# Minibinder design against a Streptomycetaceae DUF4260 domain-containing protein

The target was a DUF4260 domain-containing protein from Streptomycetaceae, possibly a single domain of it.

Target sequence: MPEYSATRTAPRPDPVDRLLDEAFPPAPAPDRLPWDSWTWRHPVGRVLSAGLGLGALALGAALGGLTTWTYWVALLAPDTALFYDLANAGPEMGQLSPKAARLYNLLHHPALPAAVITLGVTTFGQPLVVGGLAWLAHVALDRSFGYGKRLPDGRRC

Starting minibinder sequence: SMSPKEIREFALLVISVNLLATILQTSESYEERIDRLKRLKDILEEMRADDRFSKLFKSGLSIIISIIEEALKVAEEKLAAQ

Structure prediction before any mutation:
């Protein structure tokens, strides 16, 4: 049972809360779609996401990914966010908890696999290259099926 | 580098996790979700009991089964609250 609903507010916020809000601004309002939402909502975006995802899988396999544990772990790891905080899932079917939505969006952000690929190419070698490619493929293939970012309250958009 | 056995076992773990994620994302009712989760759990338990598979693979299956059990508990609670 929640201690208080989100609608219950103090007349004057505690200065620690004000400091944290200044340092970590709230997420954008849920009535706006993310700027990249076309990549999983629009048919052209879904086709391009499928091409990217299949291309990343194939390139990772060509670079030895099928025999590299990082490739396989990276394919499954982003979806661990779906299993986080299951007891606090939202009221709609398939709605994540707010915490799970933040983790989901982090693990499905394409910048992270792009950074891992870059580190693999520049510094750490083949395991990071193929792992990053598999991670990117996971994110892109999800978008090709219509699954992109989650709203802050955990609903799909 | 992974052996052929390791490749097959990791691929099965990936398939299992992806199917679990799909059940959670695509079930249209809690009744459907519960049914699909129970069927997946039964399959994974049979694989865990099968001596062909490595101890590492069976440990992975146990983790997935434990997540399914938690998901079932939540789905059954949500269904009862309807």
């Amino acid at each position: 049972m929640p201690e208080y609903s989100a609608t219950r507010t103090a007349p004057r916020p505690d200065p620690v809360d004000r400091l944290l809000d200044e340092a970590f601004p709230p997420a954008p309002a849920p009535d706006r779609l993310p700027w990249d939402s076309w990549t999983w909502r629009h048919p052209v975006g879904r086709v391009l996401s499928a091409g990217l995802g299949l291309g990343a899988l194939a390139l990772g396999a060509a670079l030895g990914g099928l025999t590299t544990w990082t490739y396989w772990v990276a394919l499954l790891a982003p979806d661990t966010a779906l299993f986080y905080d299951l007891a606090n899932a939202g009221p709609e079917m398939g709605q994540l908890s707010p915490k799970a939505a933040r983790l989901y969006n982090l693990l499905h952000h394409p910048a992270l696999p792009a950074a891992v690929i870059t580190l693999g190419v520049t510094t750490f070698g083949q395991p990071l290259v193929v792992g990053g490619l598999a991670w990117l493929a996971h994110v892109a293939l999800d978008r090709s099926f219509g699954y992109g970012k989650r709203l802050p309250d955990g609903r799909r958009c | 580098s992974m052996s052929p056995k390791e490749i097959r076992e990791f691929a099965l773990l990936v398939i299992s996790v992806n199917l679990l994620a799909t059940i959670l994302q695509t079930s249209e009712s809690y009744e459907e979700r519960i049914d699909r989760l129970k069927r997946l759990k039964d399959i994974l338990e049979e694989m865990r009991a099968d001596d062909r598979f490595s101890k590492l693979f069976k440990s992975g299956l146990s983790i997935i089964i434990s997540i399914i059990e938690e998901a079932l508990k939540v789905a059954e609670e949500k269904l009862a609250a309807q």

All structures were generated by a model and all effects on binding were predicted from them, so nothing here was measured.

## 1. Tyr30 to Met

Changing the binder's Tyr30 to Met was predicted to diminish binding. In the starting design, this tyrosine in helix 2 rested against Met93, in a loop of the target. The mutant could not be placed on the target reliably, so its contacts were unknown. A broad, rigid ring may support the loop's methionine better than a second flexible chain can. The starting design remained the baseline.

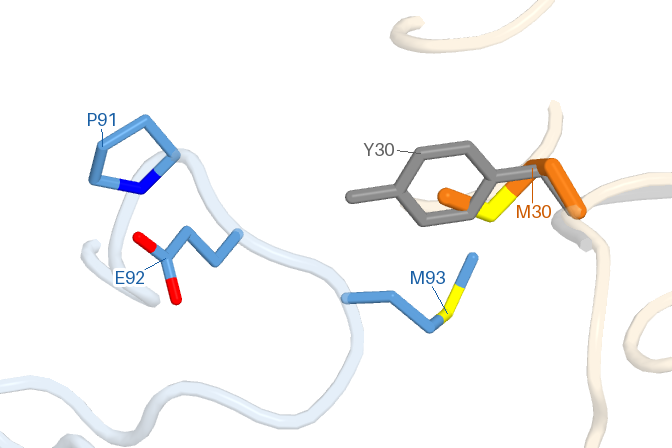
Tyr30 to Met near target Pro91, Glu92 and Met93, with the mutant overlaid on the earlier design's pose (old side chain gray, new side chain orange, target residues blue). Only one of the repeated predictions is pictured each time, with dashes for its possible hydrogen bonds; the description keeps to bonds found in a majority of the models.

## 2. Arg33 to Gln

The substitution of Arg33 to Gln, also in binder helix 2, was predicted to boost binding greatly. The arginine had only grazed the target's Met93 and Gly94, whereas the glutamine settled against Met93, alongside the binder's Tyr30.

Glutamine is shorter than arginine and uncharged, so it plausibly lay more comfortably beside a nonpolar methionine. The change in contacts was modest for so large a gain, and removing the charge may have mattered in its own right. This mutant became the baseline, and Gln33 was carried forward.

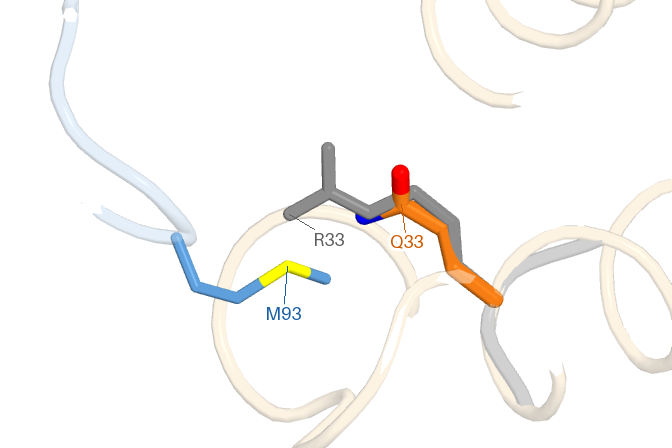
Arg33 to Gln beside target Met93, with the old binder overlaid on the new pose.

## 3. Val14 to Phe

With Val14 changed to Phe in binder helix 1, binding was predicted to diminish. The valine sat against Trp72 and Leu76, which lie a turn apart on a target helix. Phenylalanine kept these partners and also reached Leu75. Touching more of the target was therefore no advantage in itself, and the ring may have been too bulky for the two helices to lie together comfortably. The baseline kept Val14.

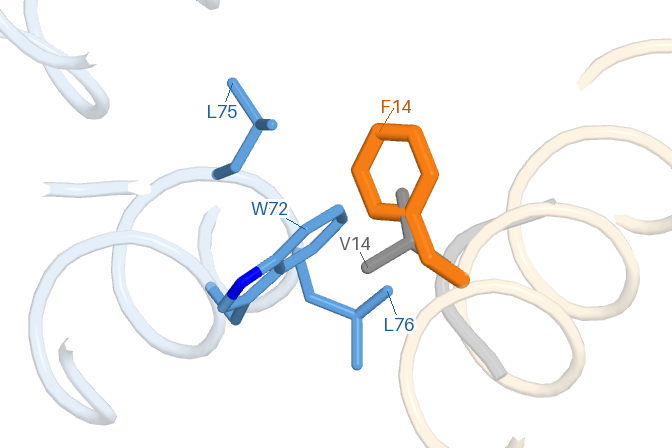
Val14 to Phe, shown with target Trp72, Leu75 and Leu76.

## 4. Leu24 to Arg

Leu24 to Arg, further along binder helix 1, was predicted to diminish binding sharply. The leucine had made a hydrophobic contact with the target's Phe83. Arginine left that ring, lay against target Leu82 and formed hydrogen bonds to the backbone of Leu82 and Gln95, while its own backbone bonded to target Arg156.

The binder's pose also shifted. Its Gln25 gained a contact with target Tyr147 and a hydrogen bond to Arg150, but its Val17 parted from Phe83 and its Ile7 from Thr67. The new polar interactions apparently could not make up for the lost nonpolar cover on Phe83. The substitution was dropped.

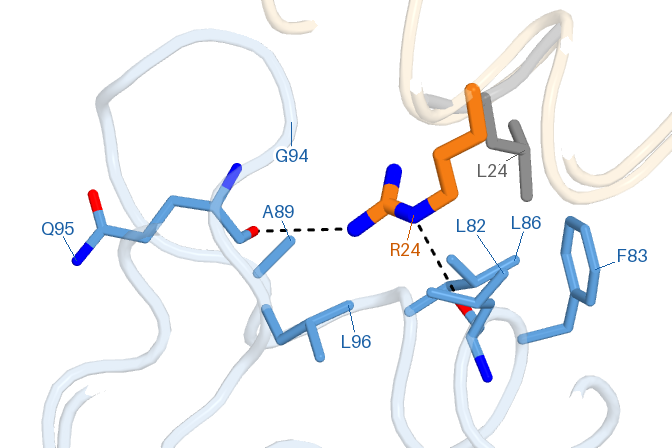
Leu24 to Arg among target Leu82, Phe83, Leu86, Ala89, Gly94, Gln95 and Leu96.

## 5. Ile7 to Leu

Exchanging Ile7 for Leu, near the start of binder helix 1, was predicted to diminish binding by a wide margin. Isoleucine had nestled against the target's loop residues Leu66 and Thr67, and leucine turned to Trp72 instead. The binder's Met2 lost its backbone-to-backbone hydrogen bond with Thr67, along with its contacts with Thr68 and Trp72. Far away, binder Gln25 picked up a hydrogen bond to target Arg150.

The two side chains are isomers, so shape was the likely cause. By occupying a different spot, leucine seems to have dislodged the binder's N-terminus from the target loop. The baseline was unchanged.

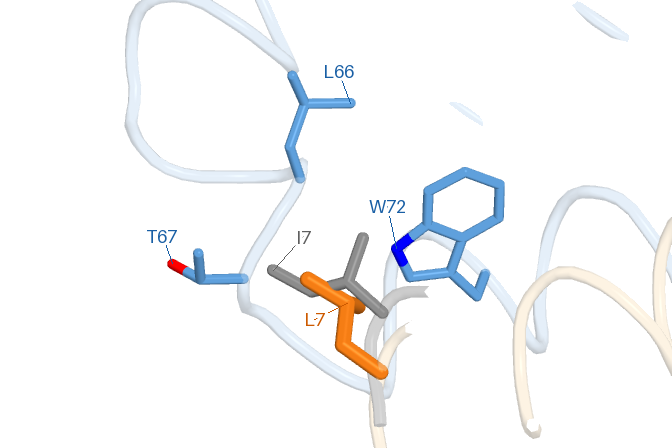
Ile7 to Leu, shown with target Leu66, Thr67 and Trp72.

## 6. Val14 to Ala

For Val14 to Ala in binder helix 1, the prediction was diminished binding. Alanine still touched the target's Trp72 and Leu76, as valine had, but a lone methyl group probably filled the space against them less completely. Taken with the phenylalanine mutant, this suggested a site that prefers an intermediate size. Valine stayed in the baseline.

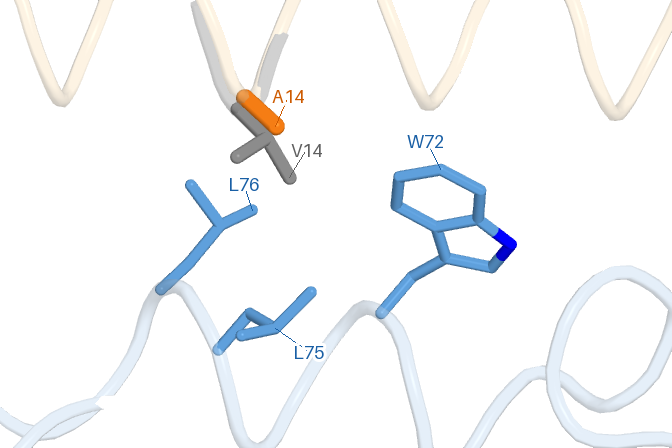
Val14 to Ala next to target Trp72, Leu75 and Leu76.

## 7. Ala21 to Ile

Replacing Ala21 with Ile in binder helix 1 was predicted to diminish binding severely. The alanine lay against Asp79 on the target helix, and the mutant gave no dependable model of the complex. An alanine in direct contact often marks a place where two helices approach closely. A larger, branched side chain may have held them apart, while also crowding a charged carboxylate with nonpolar atoms. Ala21 was retained.

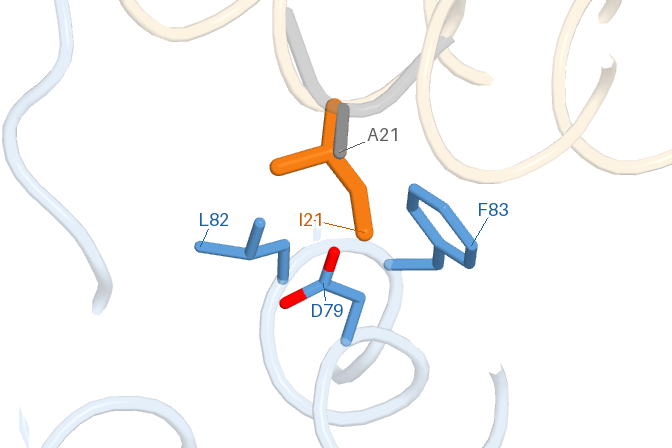
Ala21 to Ile near target Asp79, Leu82 and Phe83, with the mutant superimposed on the earlier design's pose.

## 8. Val14 to Pro

The binder's Val14 to Pro mutant was predicted to have greatly diminished binding. Where valine had met the target's Trp72 and Leu76, no contacts could be assigned to proline, because the binder's placement was too uncertain. Proline is close to valine in size, but it lacks the amide hydrogen needed for helical hydrogen bonding and tends to kink a helix. It probably distorted helix 1, which supplied most of the interface. The baseline stood.

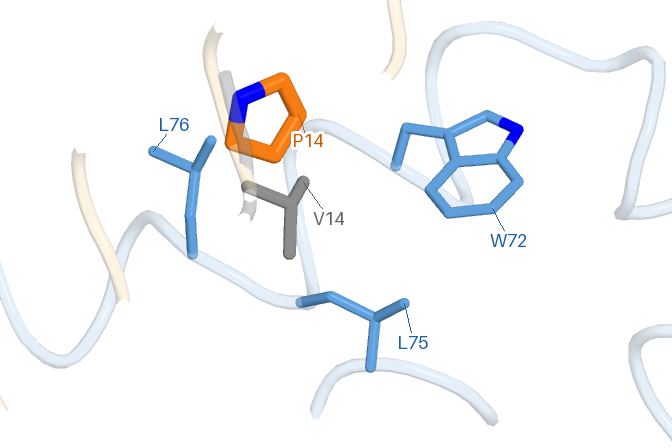
Val14 to Pro, drawn with target Trp72, Leu75 and Leu76.

## 9. Phe10 to Met

Changing Phe10 to Met in binder helix 1 was predicted to boost binding. Phenylalanine had contacted only the target's Trp72, while methionine lay against both Trp69 and Trp72. At the other end of the helix, binder Gln25 also came into contact with target Tyr147.

Methionine is flexible, and its sulfur interacts favorably with aromatic rings, so it may have fitted the neighboring tryptophans in a way that a rigid ring could not. This mutant became the baseline, which now carried Met10 and Gln33.

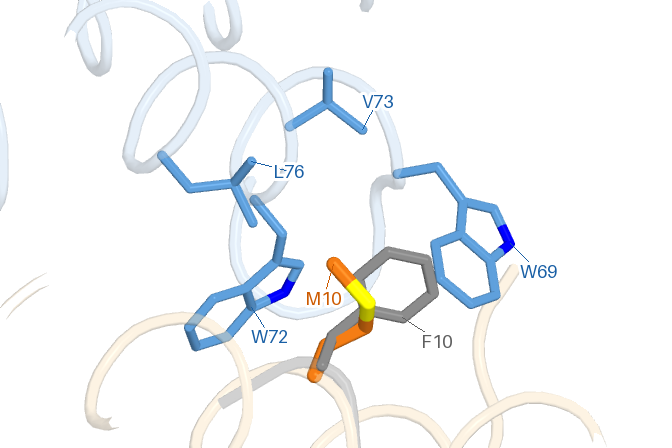
Phe10 to Met beside target Trp69, Trp72, Val73 and Leu76.

## 10. Lys55 to Glu

Lys55 to Glu, in binder helix 3, was predicted to leave binding essentially unchanged. Neither side chain made a lasting contact with the target. The substitution reversed a charge, but it presumably did so too far from the interface to matter. The baseline kept Lys55.

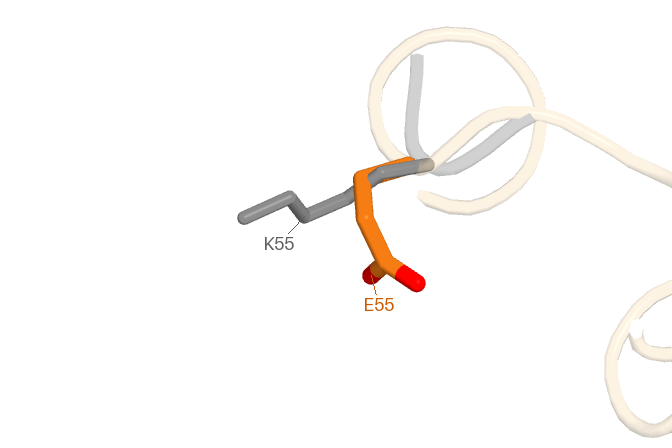
Lys55 to Glu, with no target residue near enough to be drawn.

## 11. Leu20 to Trp

Binding was predicted to diminish steeply when Leu20, in binder helix 1, was changed to Trp. Leucine had rested on the target's Phe83, and tryptophan spread across both Leu82 and Phe83. Its neighbors on the binder lost their partners: Ala21 came away from Asp79, Leu24 from Phe83 and Gln25 from Leu82. The backbone of Leu24 did gain a hydrogen bond to target Arg156.

The large indole ring seems to have acted as a wedge, widening its own contact at the expense of the surrounding fit. The substitution was not kept.

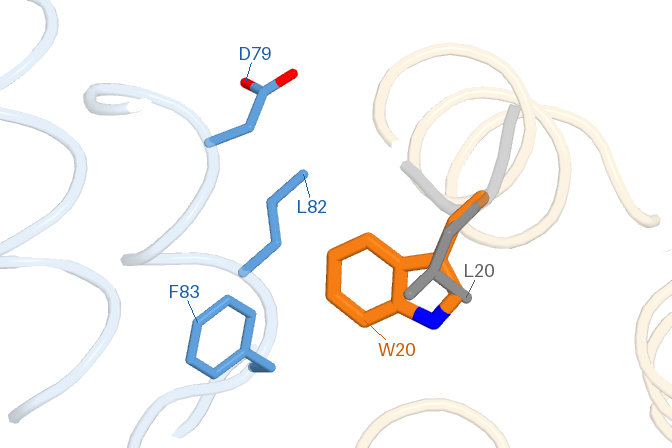
Leu20 to Trp, shown with target Asp79, Leu82 and Phe83.

## 12. Ile67 to Thr

The substitution of Ile67 to Thr in binder helix 3 was predicted to have little effect on binding. Both residues touched the target's Phe83. Threonine is smaller and more polar, but it keeps isoleucine's branch next to the backbone and a methyl group, which may have been all this contact required. With no clear gain, the baseline retained Ile67.

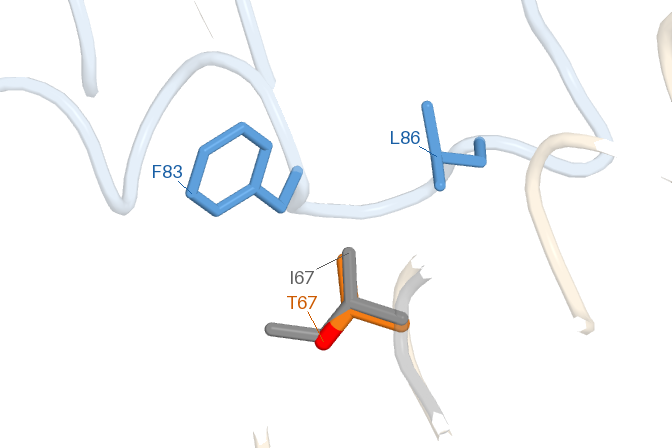
Ile67 to Thr next to target Phe83 and Leu86.

## 13. Lys78 to Arg

With Lys78 changed to Arg, near the end of binder helix 3, predicted binding stayed about level. Lysine had formed hydrogen bonds to the backbone of the target's loop residues Ala89 and Gly90, and arginine did the same. Both are long, positively charged donors that suit exposed backbone carbonyls, which probably made them interchangeable. Binder Val14 also gained a contact with target Leu75, and Ala21 with Phe83, without evident benefit. Lys78 remained in the baseline.

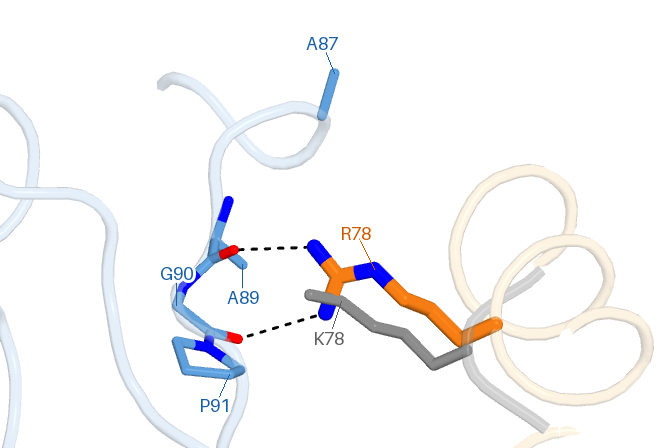
Lys78 to Arg beside target Ala87, Ala89, Gly90 and Pro91.

## 14. Ile7 to Met

Ile7 to Met, in binder helix 1, was predicted neither to boost nor to diminish binding appreciably. Methionine kept isoleucine's contacts with the target's Leu66 and Thr67, and binder Val14 additionally touched target Leu75.

Unlike leucine at this position, methionine left the interactions of binder Met2 intact. Its unbranched chain could probably adapt to the space that isoleucine had filled. The position thus appeared to need a side chain that stays with the target loop, whether branched or not. The baseline kept Ile7.

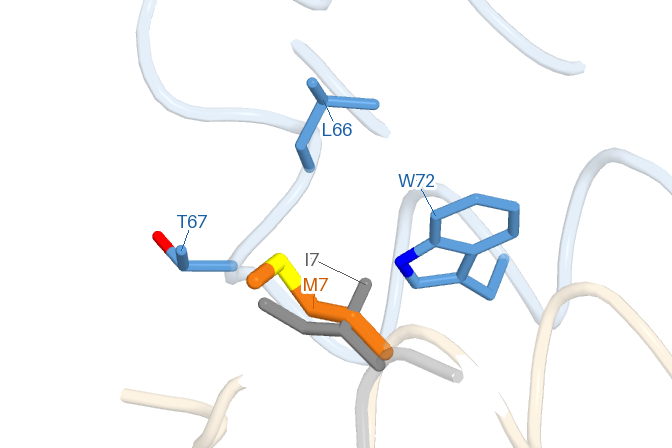
Ile7 to Met, drawn with target Leu66, Thr67 and Trp72.

## 15. Asp42 to Glu

Changing Asp42 to Glu in binder helix 2 made no real difference to predicted binding. The substitution lengthened the side chain and preserved its charge, and neither version engaged the target consistently. Binder Met10 gained a contact with target Val73, which this distant change did not readily explain. The baseline was left as it was.

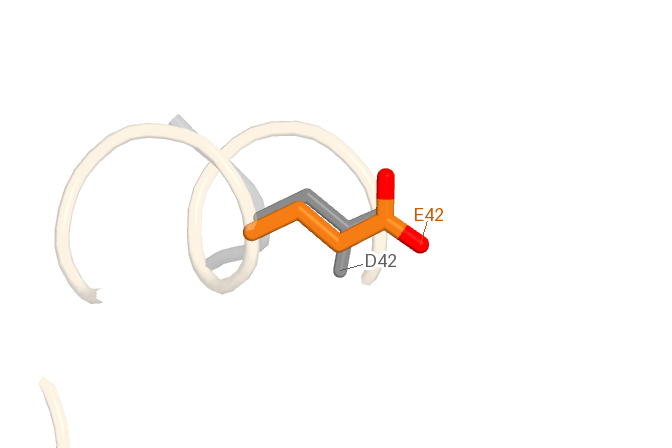
Asp42 to Glu, with no target residue within drawing range.

## 16. Ala21 to Met

The Ala21 to Met substitution in binder helix 1 was predicted to diminish binding drastically. Alanine had fitted against the target's Asp79, but with methionine, as with isoleucine, the model found no trustworthy arrangement of the complex. Since a flexible chain fared as poorly as a branched one, the likeliest explanation was a lack of room, possibly compounded by nonpolar bulk beside the acidic group. The baseline kept Ala21.

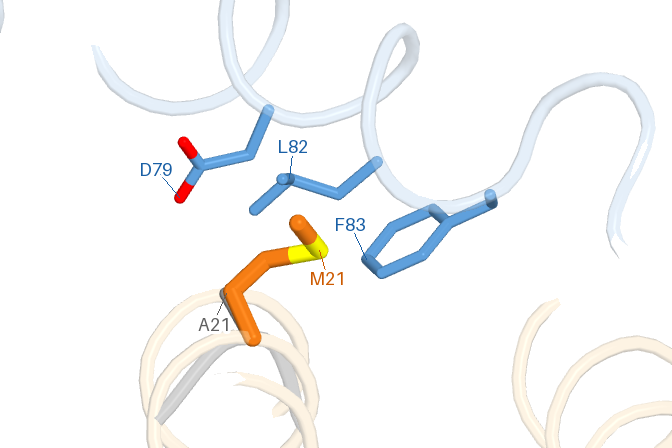
Ala21 to Met near target Asp79, Leu82 and Phe83, with the mutant overlaid on the earlier design's pose.

## The final design and what the target favors

The best design carried Arg33 to Gln and Phe10 to Met. Its interface was modelled with confidence, and it was predicted to bind far better than the starting design.

Final sequence: SMSPKEIREMALLVISVNLLATILQTSESYEEQIDRLKRLKDILEEMRADDRFSKLFKSGLSIIISIIEEALKVAEEKLAAQ

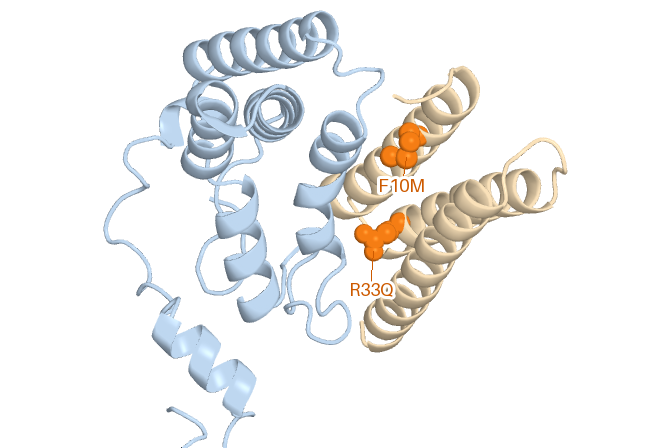
The whole final complex, with the target in pale blue, the binder in pale orange and the side chains that differ from the start as orange spheres.

The predictions favored a close, mostly nonpolar fit between binder helix 1 and the target helix that runs from Trp69 to Phe83. At one end, binder Met2 and either Ile or Met at position 7 held the target loop around Thr67, and a flexible Met10 suited Trp69 and Trp72. The middle called for carefully sized side chains, with valine at position 14 against target Leu76 and alanine at position 21 against Asp79. Target Phe83 was covered by binder Val17, Leu20 and Leu24, along with position 67, where Ile or Thr served.

Among the target's other loops, Met93 was best matched by the binder's aromatic Tyr30 and neutral Gln33, and the backbone of Ala89 and Gly90 accepted Lys or Arg at binder position 78. Binder positions 42 and 55, away from the interface, tolerated the substitutions tried.

The predictions argued against extra bulk at binder positions 14, 20 and 21, alanine or proline at 14, leucine at 7, methionine at 30, and arginine at 24 or 33. New contacts were a poor trade wherever they cost the binder its modelled hold on the target's Thr67 loop or Phe83.